A nanobody against a ribosome-associated protein from Betaproteobacteria

The surface this nanobody covered, on a ribosome-associated protein from Betaproteobacteria, consisted mainly of an exposed strand near the start of the chain, the end of a neighbouring helix and the loops beside them. Every structure and binding effect described here was predicted by computation, and none was measured in a laboratory.

The target sequence, possibly a single domain of the protein, was: MSIVIEVRGDHIQLDQALKTTGLCHSGGFAHAEIEAGRVEVDGSVELRKRAKLRPGQRIAYGGETIELVAPKAS

The starting nanobody was: QVQLVESGGGLVQPGGSLRLSCAASGFTISEYMMTWVRQAPGKGPEWIAVILDANLIIRTDSTKGRFTISRDNAKNTLYLQMTSLKPEDTALYYCAKNKEETRELEYRGPGTQVTVSS

This is the structural model for those sequences.
């Protein structure tokens, strides 16, 4: 199953994405998982817990995928 | 006292559209994370979409982008716009207030039934 985040502002931080999707239960847990090298962004391990992510990027963690997309035109 | 009351469900043919409403009282909807959940007969609950604020919407890919969560702060009401409906979308749909900024659900409404059938 994939999770989609619509990023309406400039970016979302990696730790925020993991927390708000529920893949990590807290910001502290997200930080530990990122620093342990368990989170990938666009196919590469990302160690920066507050990395700025934008539409078009993907996060992989724990067998789940988060896709970041732009808001739909309405 | 917190209350959530859903409406807008009904019988609709495949390919059709519905807009579900969730009227909230006892709290200000714009200050909290809000979730739409559906539960089909014989299945566990499935969250569909979460709105945190105007800048952050989270949704499951299972609906293939056919459902859009939104809110009207002046009416204190949450919406789910559903399009291109399919028989597998048949379920009880309910809104929920999340606990703080977590994915844990604190309050839910009784739900509104959506039935997609020819």
């Amino acid at each position: 199953m994939s999770i989609v985040i619509e990023v309406r502002g400039d970016h979302i931080q990696l730790d925020q994405a993991l927390k708000t999707t529920g893949l990590c239960h807290s910001g502290g847990f997200a930080h530990a998982e990122i620093e342990a090298g368990r989170v990938e962004v666009d196919g590469s391990v990302e160690l920066r817990k507050r990395a700025k992510l934008r539409p078009g990027q993907r996060i992989a963690y724990g067998g789940e995928t988060i896709e970041l997309v732009a808001p739909k035109a309405s | 006292q917190v209350q959530l009351v859903e409406s807008g469900g009904g019988l609709v043919q495949p390919g059709g559209s519905l807009r579900l409403s969730c009227a909230a009282s006892g709290f200000t909807i714009s200050e909290y994370m809000m979730t739409w959940v559906r539960q089909a007969p014989g299945k566990g609950p499935e969250w569909i979409a979460v709105i945190l604020d105007a800048n952050l919407i989270i949704r499951t890919d299972s609906t293939k982008g056919r459902f859009t969560i939104s809110r009207d702060n002046a009416k204190n009401t949450l919406y789910l716009q559903m399009t291109s409906l399919k028989p597998e979308d048949t379920a009880l749909y309910y809104c929920a207030k999340n606990k703080e900024e977590t994915r844990e659900l604190e309050y839910r409404g009784p739900g509104t039934q959506v039935t997609v059938s020819s």

Numbering runs sequentially along each chain, without an antibody scheme. At the outset, binder residues N55, I57, R59 and D61 paired backbone to backbone with target R8, E6, V4 and S2, respectively. Binder I58 and R103 rested against T20 and T21 in the target helix. Each variant was made from, and compared with, the best design so far, which we will call the working design.

We begin in CDR2 with R59S. Besides pairing with target V4, the arginine lay against that residue and formed a salt bridge with target E6. In this variant, the predicted interaction was weakened. No reliable bound arrangement emerged. Serine can offer the same backbone hydrogen bonds, so the loss probably lay in the side chain.

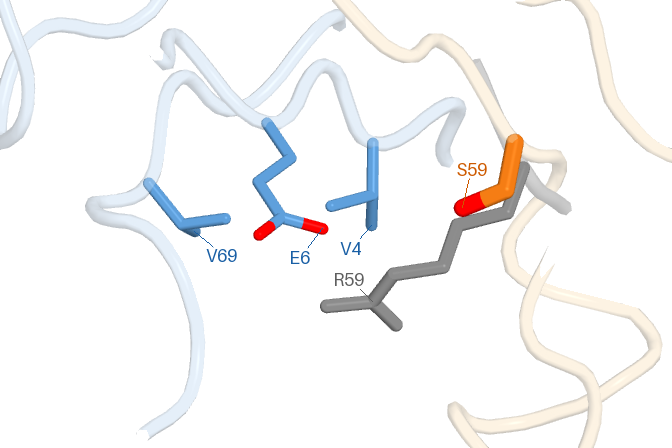
R59S is shown near target V4, E6 and V69, with the old side chain gray, the new one orange and target residues blue. Here and below, any dashes link polar atoms that lie close in one sampled model; the text counts only contacts that most of the models share.

M33W+A54D changed a CDR1 methionine that grazed target T20 and a CDR2 alanine that grazed target R8. Predicted affinity went up, and this became the working design. W33 settled against T20, while D54 hardly reached R8. Elsewhere, binder D61 gained contact with target V4 and binder R103 bonded to the T20 backbone, although the R59 salt bridge disappeared. The broad indole may have covered the helix better, but neither replacement was tested alone.

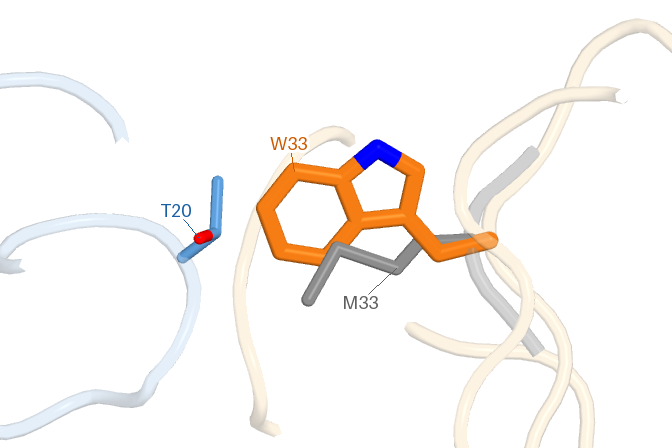
M33W is shown beside target T20.

R59A replaced an arginine that now held target V4 through backbone pairing and packing. This binder fell far short of the working design in the prediction and could not be placed with confidence. Since the salt bridge was already absent, arginine apparently supplied more than that charge pair, perhaps through its long stem.

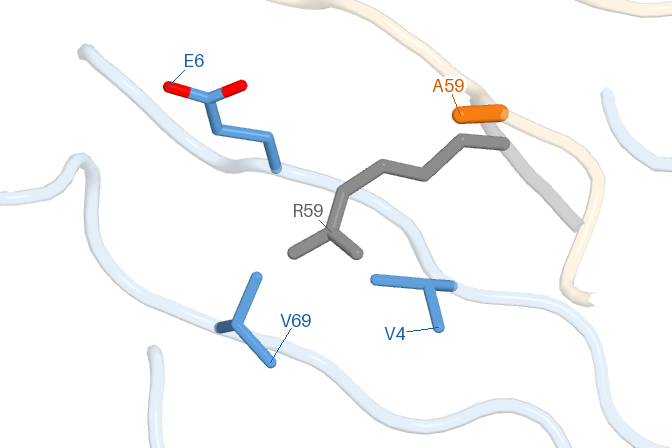
R59A is shown with target V4, E6 and V69.

I57V shortened a CDR2 residue that paired with the backbone of target E6 and leaned on E6 and R8. The predicted consequence was roughly preserved binding, and the working design stood. Valine kept those contacts, and the backbone of binder I69 gained a hydrogen bond to R8. Isoleucine's extra carbon seemed dispensable.

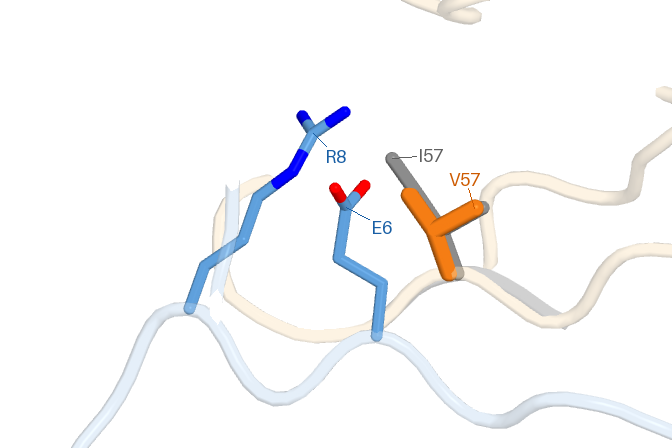
I57V is shown with target E6 and R8.

L52N+R103N altered the CDR2 leucine resting on target T20 and the CDR3 arginine that lay across T20 and T21, hydrogen bonding to their backbone. In the model, the pair appeared to leave the binder worse at binding. Its position became uncertain. Short polar amides may have covered the helix poorly, though either replacement could have been responsible.

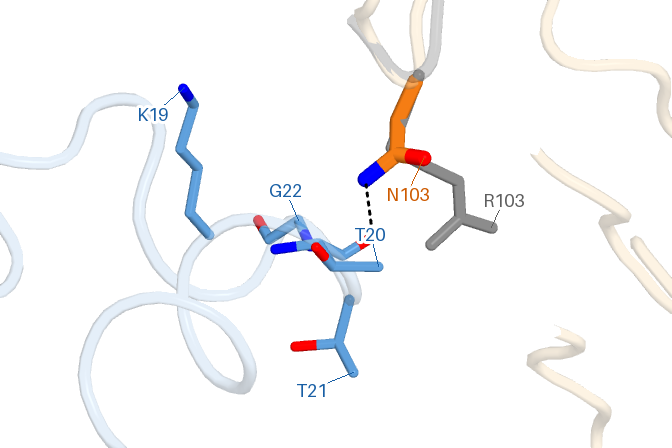
R103N is shown with target K19, T20, T21 and G22.

I57H put an imidazole where isoleucine met target E6 and R8. Given this replacement, the model expected essentially unaltered binding, and isoleucine stayed. Histidine retained the backbone pairing and the R8 contact, and added a hydrogen bond to E6. Such a bond may gain little when water can satisfy the same groups.

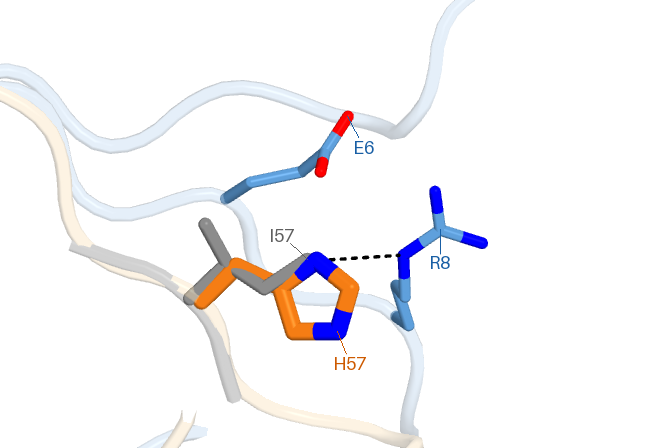
I57H is shown with target E6 and R8.

I57D+R103Q changed both the isoleucine beside target E6 and R8 and the arginine holding target T20 and T21. In this variant, the modelled interaction was weakened, and no dependable pose remained. Aspartate might have repelled E6, and glutamine lacked arginine's reach and charge, but the two effects could not be separated.

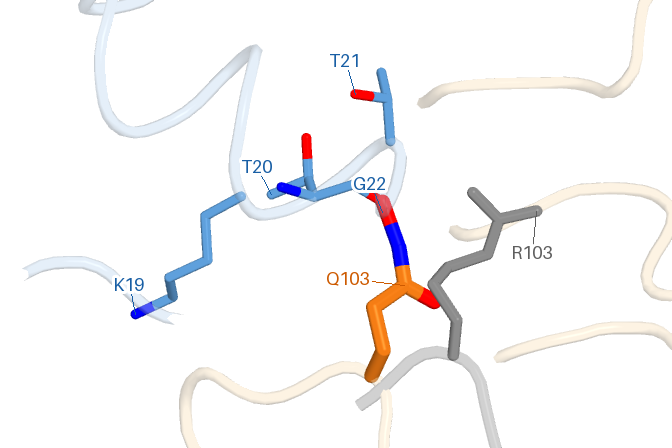
R103Q is shown with target K19, T20, T21 and G22.

W33F+L52I exchanged two side chains lying against target T20 for close chemical relatives. Predicted affinity stayed about the same, and the pair was not adopted. Neither new residue touched the target consistently, and binder R103 lost its bond to the T20 backbone. Those particular contacts therefore seemed expendable, at least with hydrophobic substitutes.

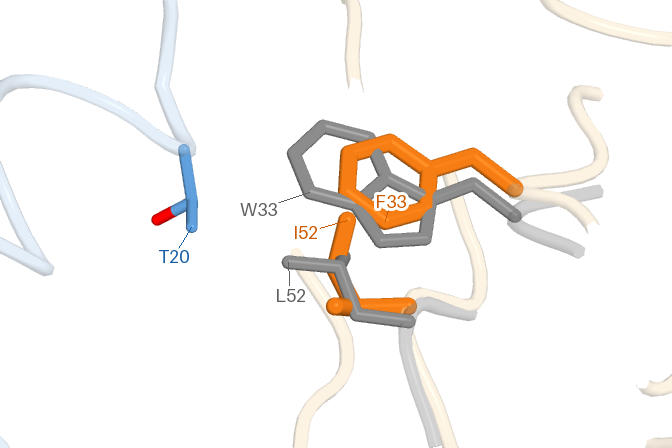
W33F and L52I are shown beside target T20.

L56I moved the branch point of a CDR2 side chain that contacted target I12. This binder was predicted to match the working design, which kept its leucine. Isoleucine reached target V7 as well as I12, while binder D61 lost contact with target V4. Rearranging the hydrophobic bulk apparently offered no net benefit.

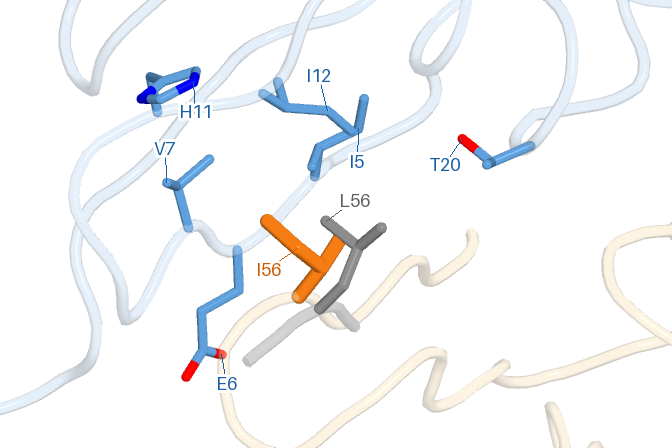
L56I is shown with target I5, E6, V7, H11, I12 and T20.

L56D placed a carboxylate where that leucine met target I12. The computed consequence was greatly strengthened binding, and D56 entered the working design. It hydrogen bonded to the backbone of target R8. Binder R59 regained its salt bridge with target E6, though it also neared the like charge of target K72, and the backbone of binder F67 bonded to K72. Binder N55 lost its pairing with R8, and D61 its contact with target V4. A smaller, polar residue may have let the whole segment settle differently.

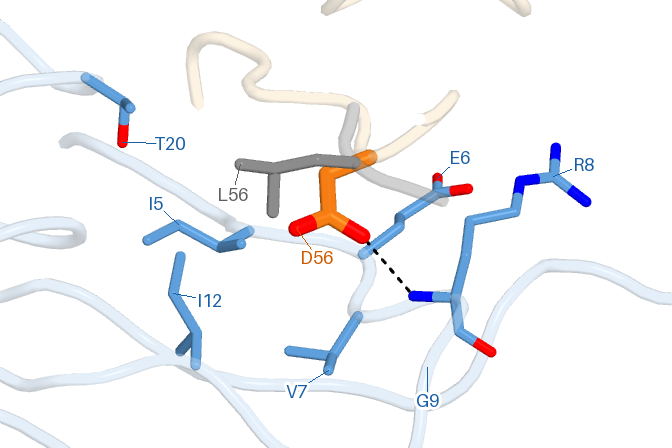
L56D is shown with target I5, E6, V7, R8, G9, I12 and T20.

D56T then exchanged the aspartate bonded to target R8 for a neutral, branched residue. In the model, this appeared to leave the binder far better at binding, and T56 was carried forward. Threonine only brushed target I5, E6 and R8, so its contacts did not explain the gain. It may have combined small size and polarity with a preference for extended backbone, while removing a negative charge near E6.

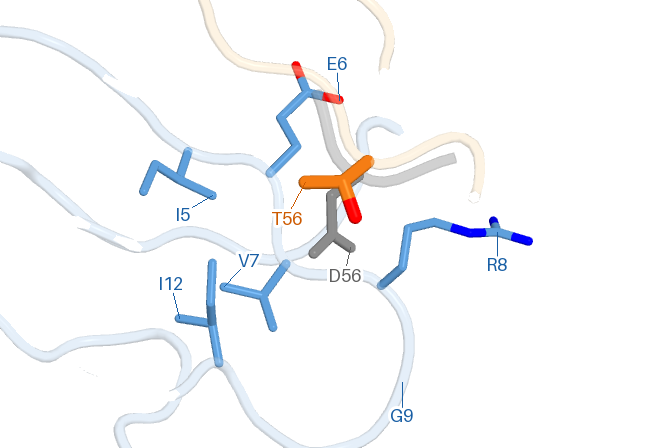
D56T is shown with target I5, E6, V7, R8, G9 and I12.

I57A trimmed a residue whose packing and backbone pairing now involved only target E6. The model expected binding to be about unaltered, and the working design stood. Alanine kept both interactions, although binder I58 lost contact with target T21. Position 57 seemed to contribute mainly through its backbone.

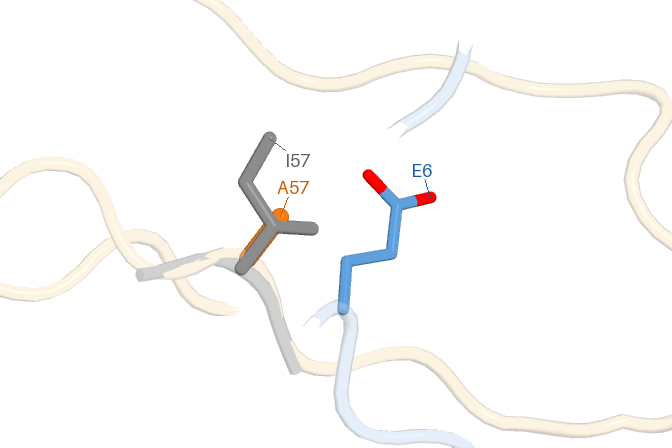
I57A is shown beside target E6.

I57M+R59Y replaced that same isoleucine along with the arginine that paired with target V4, bridged to E6 and sat near K72. In this variant, the predicted interaction was greatly weakened, leaving no trustworthy bound structure. Earlier results cast suspicion on the tyrosine, which lacked arginine's flexibility and charge, but methionine could have contributed.

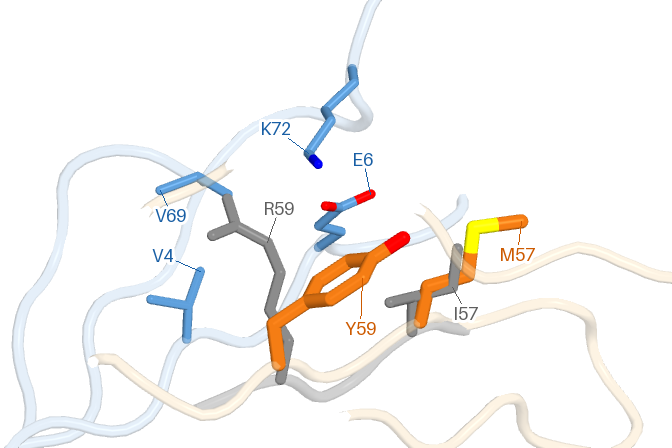
I57M+R59Y is laid onto the earlier design's pose, with target V4, E6, V69 and K72.

N55Q lengthened a CDR2 amide that scarcely reached target R8. Predicted affinity stayed roughly level, and asparagine was retained. Glutamine did lie against R8, but contact with a flexible loop side chain may have been worth little.

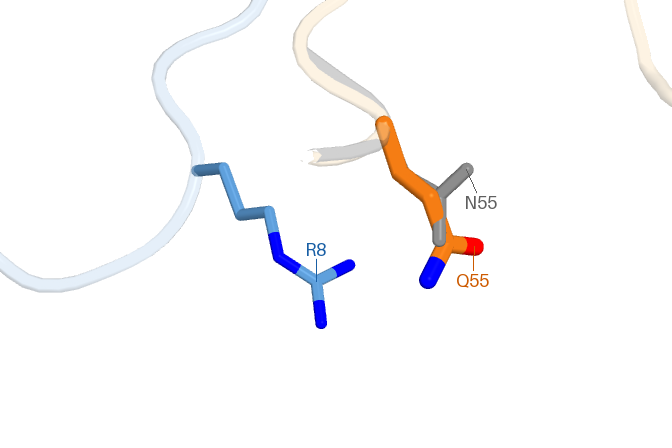
N55Q is shown beside target R8.

R103M replaced the arginine that covered target T20 and T21 and bonded to their backbone. This binder underperformed the working design in the prediction. Methionine only skimmed T20, T21 and G22. Backbone carbonyls at a helix end welcome hydrogen bond donors and positive charge, which probably explains why a long nonpolar side chain was insufficient.

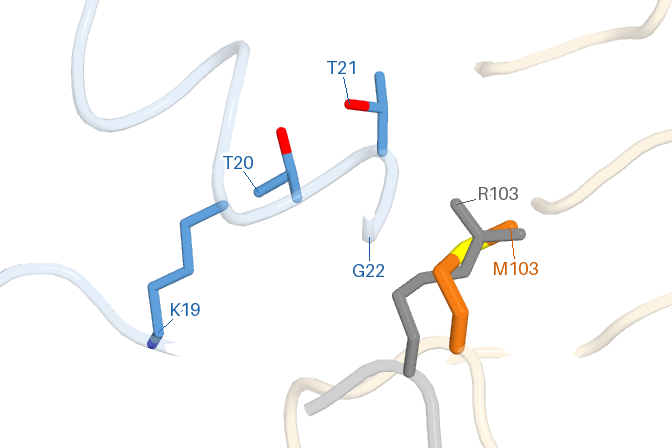
R103M is shown with target K19, T20, T21 and G22.

D54N removed the charge from a residue in only glancing contact with target R8. The predicted consequence was essentially preserved binding, and aspartate stayed. Asparagine touched R8 just as lightly, suggesting that the negative charge mattered little.

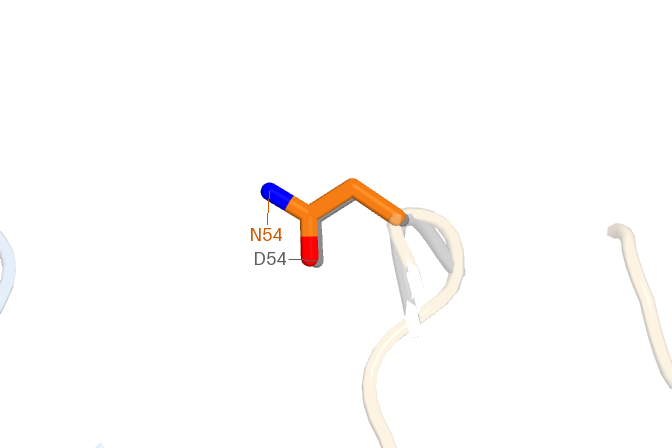
D54N is shown with no target residue close enough to draw.

D54Q made that same aspartate, at the fringe of target R8, both neutral and longer. In the model, it appeared to leave the binder far worse at binding. Glutamine also just grazed R8, so the contacts offered no explanation. Because asparagine had been tolerated, the added length may have disturbed the shape of CDR2.

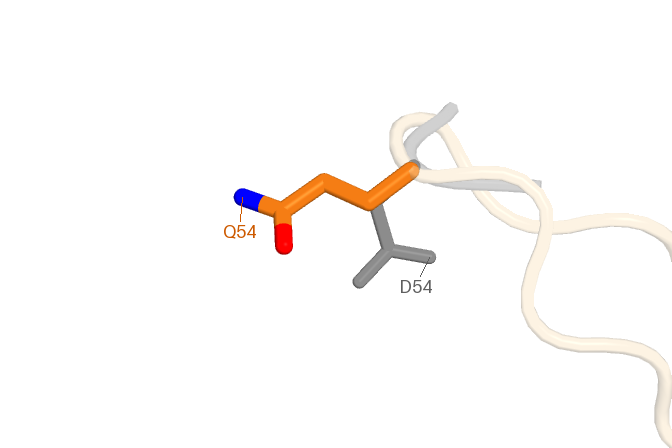
D54Q is shown with no target residue close enough to draw.

I58D introduced a charge where a CDR2 isoleucine nestled against I5 of the target strand and T20 and T21 of the helix. Given this replacement, the model expected sharply diminished binding and found no convincing placement. Stripping water from a carboxylate in this space, with no positive partner, was probably too costly.

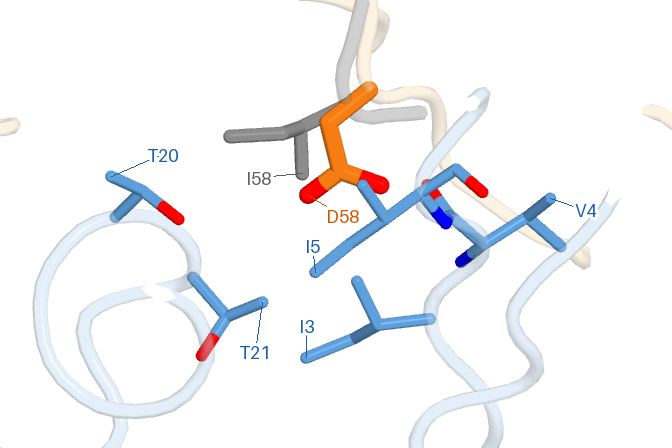
I58D is laid onto the earlier design's pose, with target I3, V4, I5, T20 and T21.

W33S+R103N shrank the tryptophan lying on target T20 and the arginine gripping T20 and T21. In this variant, the computed interaction was greatly weakened. Serine made no lasting contact, while asparagine kept the hydrogen bonds to the helix backbone but lost the packing. Those bonds alone seemed insufficient, although the loss could not be assigned to either replacement.

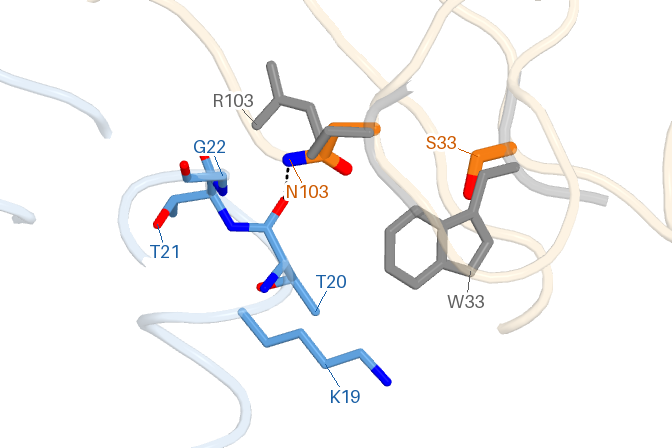
W33S and R103N are shown with target K19, T20, T21 and G22.

The best design overall carried M33W+A54D+L56T relative to the start. It was predicted to bind far better than the starting nanobody, with a confidently modelled interface.

Its sequence was: QVQLVESGGGLVQPGGSLRLSCAASGFTISEYWMTWVRQAPGKGPEWIAVILDDNTIIRTDSTKGRFTISRDNAKNTLYLQMTSLKPEDTALYYCAKNKEETRELEYRGPGTQVTVSS

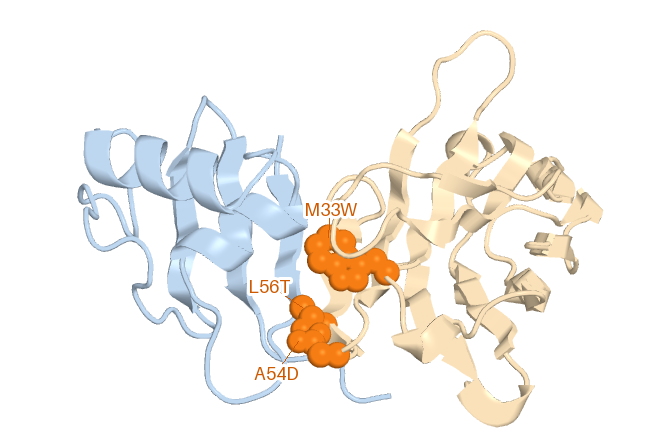
The final complex is shown with the target pale blue, the binder pale orange and the side chains that differ from the start as orange spheres.

What, then, did this target want? The predictions favored a binder that paired its backbone at positions 57, 59 and 61 with target E6, V4 and S2, supported by framework contacts from W47 to target I3 and from G65, F67 and T68 to target K72. They favored hydrophobic I58 between strand and helix, arginine at 59 along the strand, and arginine at 103 for both packing and hydrogen bonding at the helix end. Nearby, an aromatic residue at binder position 33 and an aliphatic one at 52 were suitable.

Elsewhere in CDR2, the predictions preferred a small polar residue at 56, threonine above all, and a short aspartate or asparagine at 54. Position 55 accepted either amide, and 57 accepted valine, histidine or alanine. The choices to avoid were a carboxylate at 58, a bulky hydrophobic residue at 56, glutamine at 54, and giving up the arginine at either 59 or 103.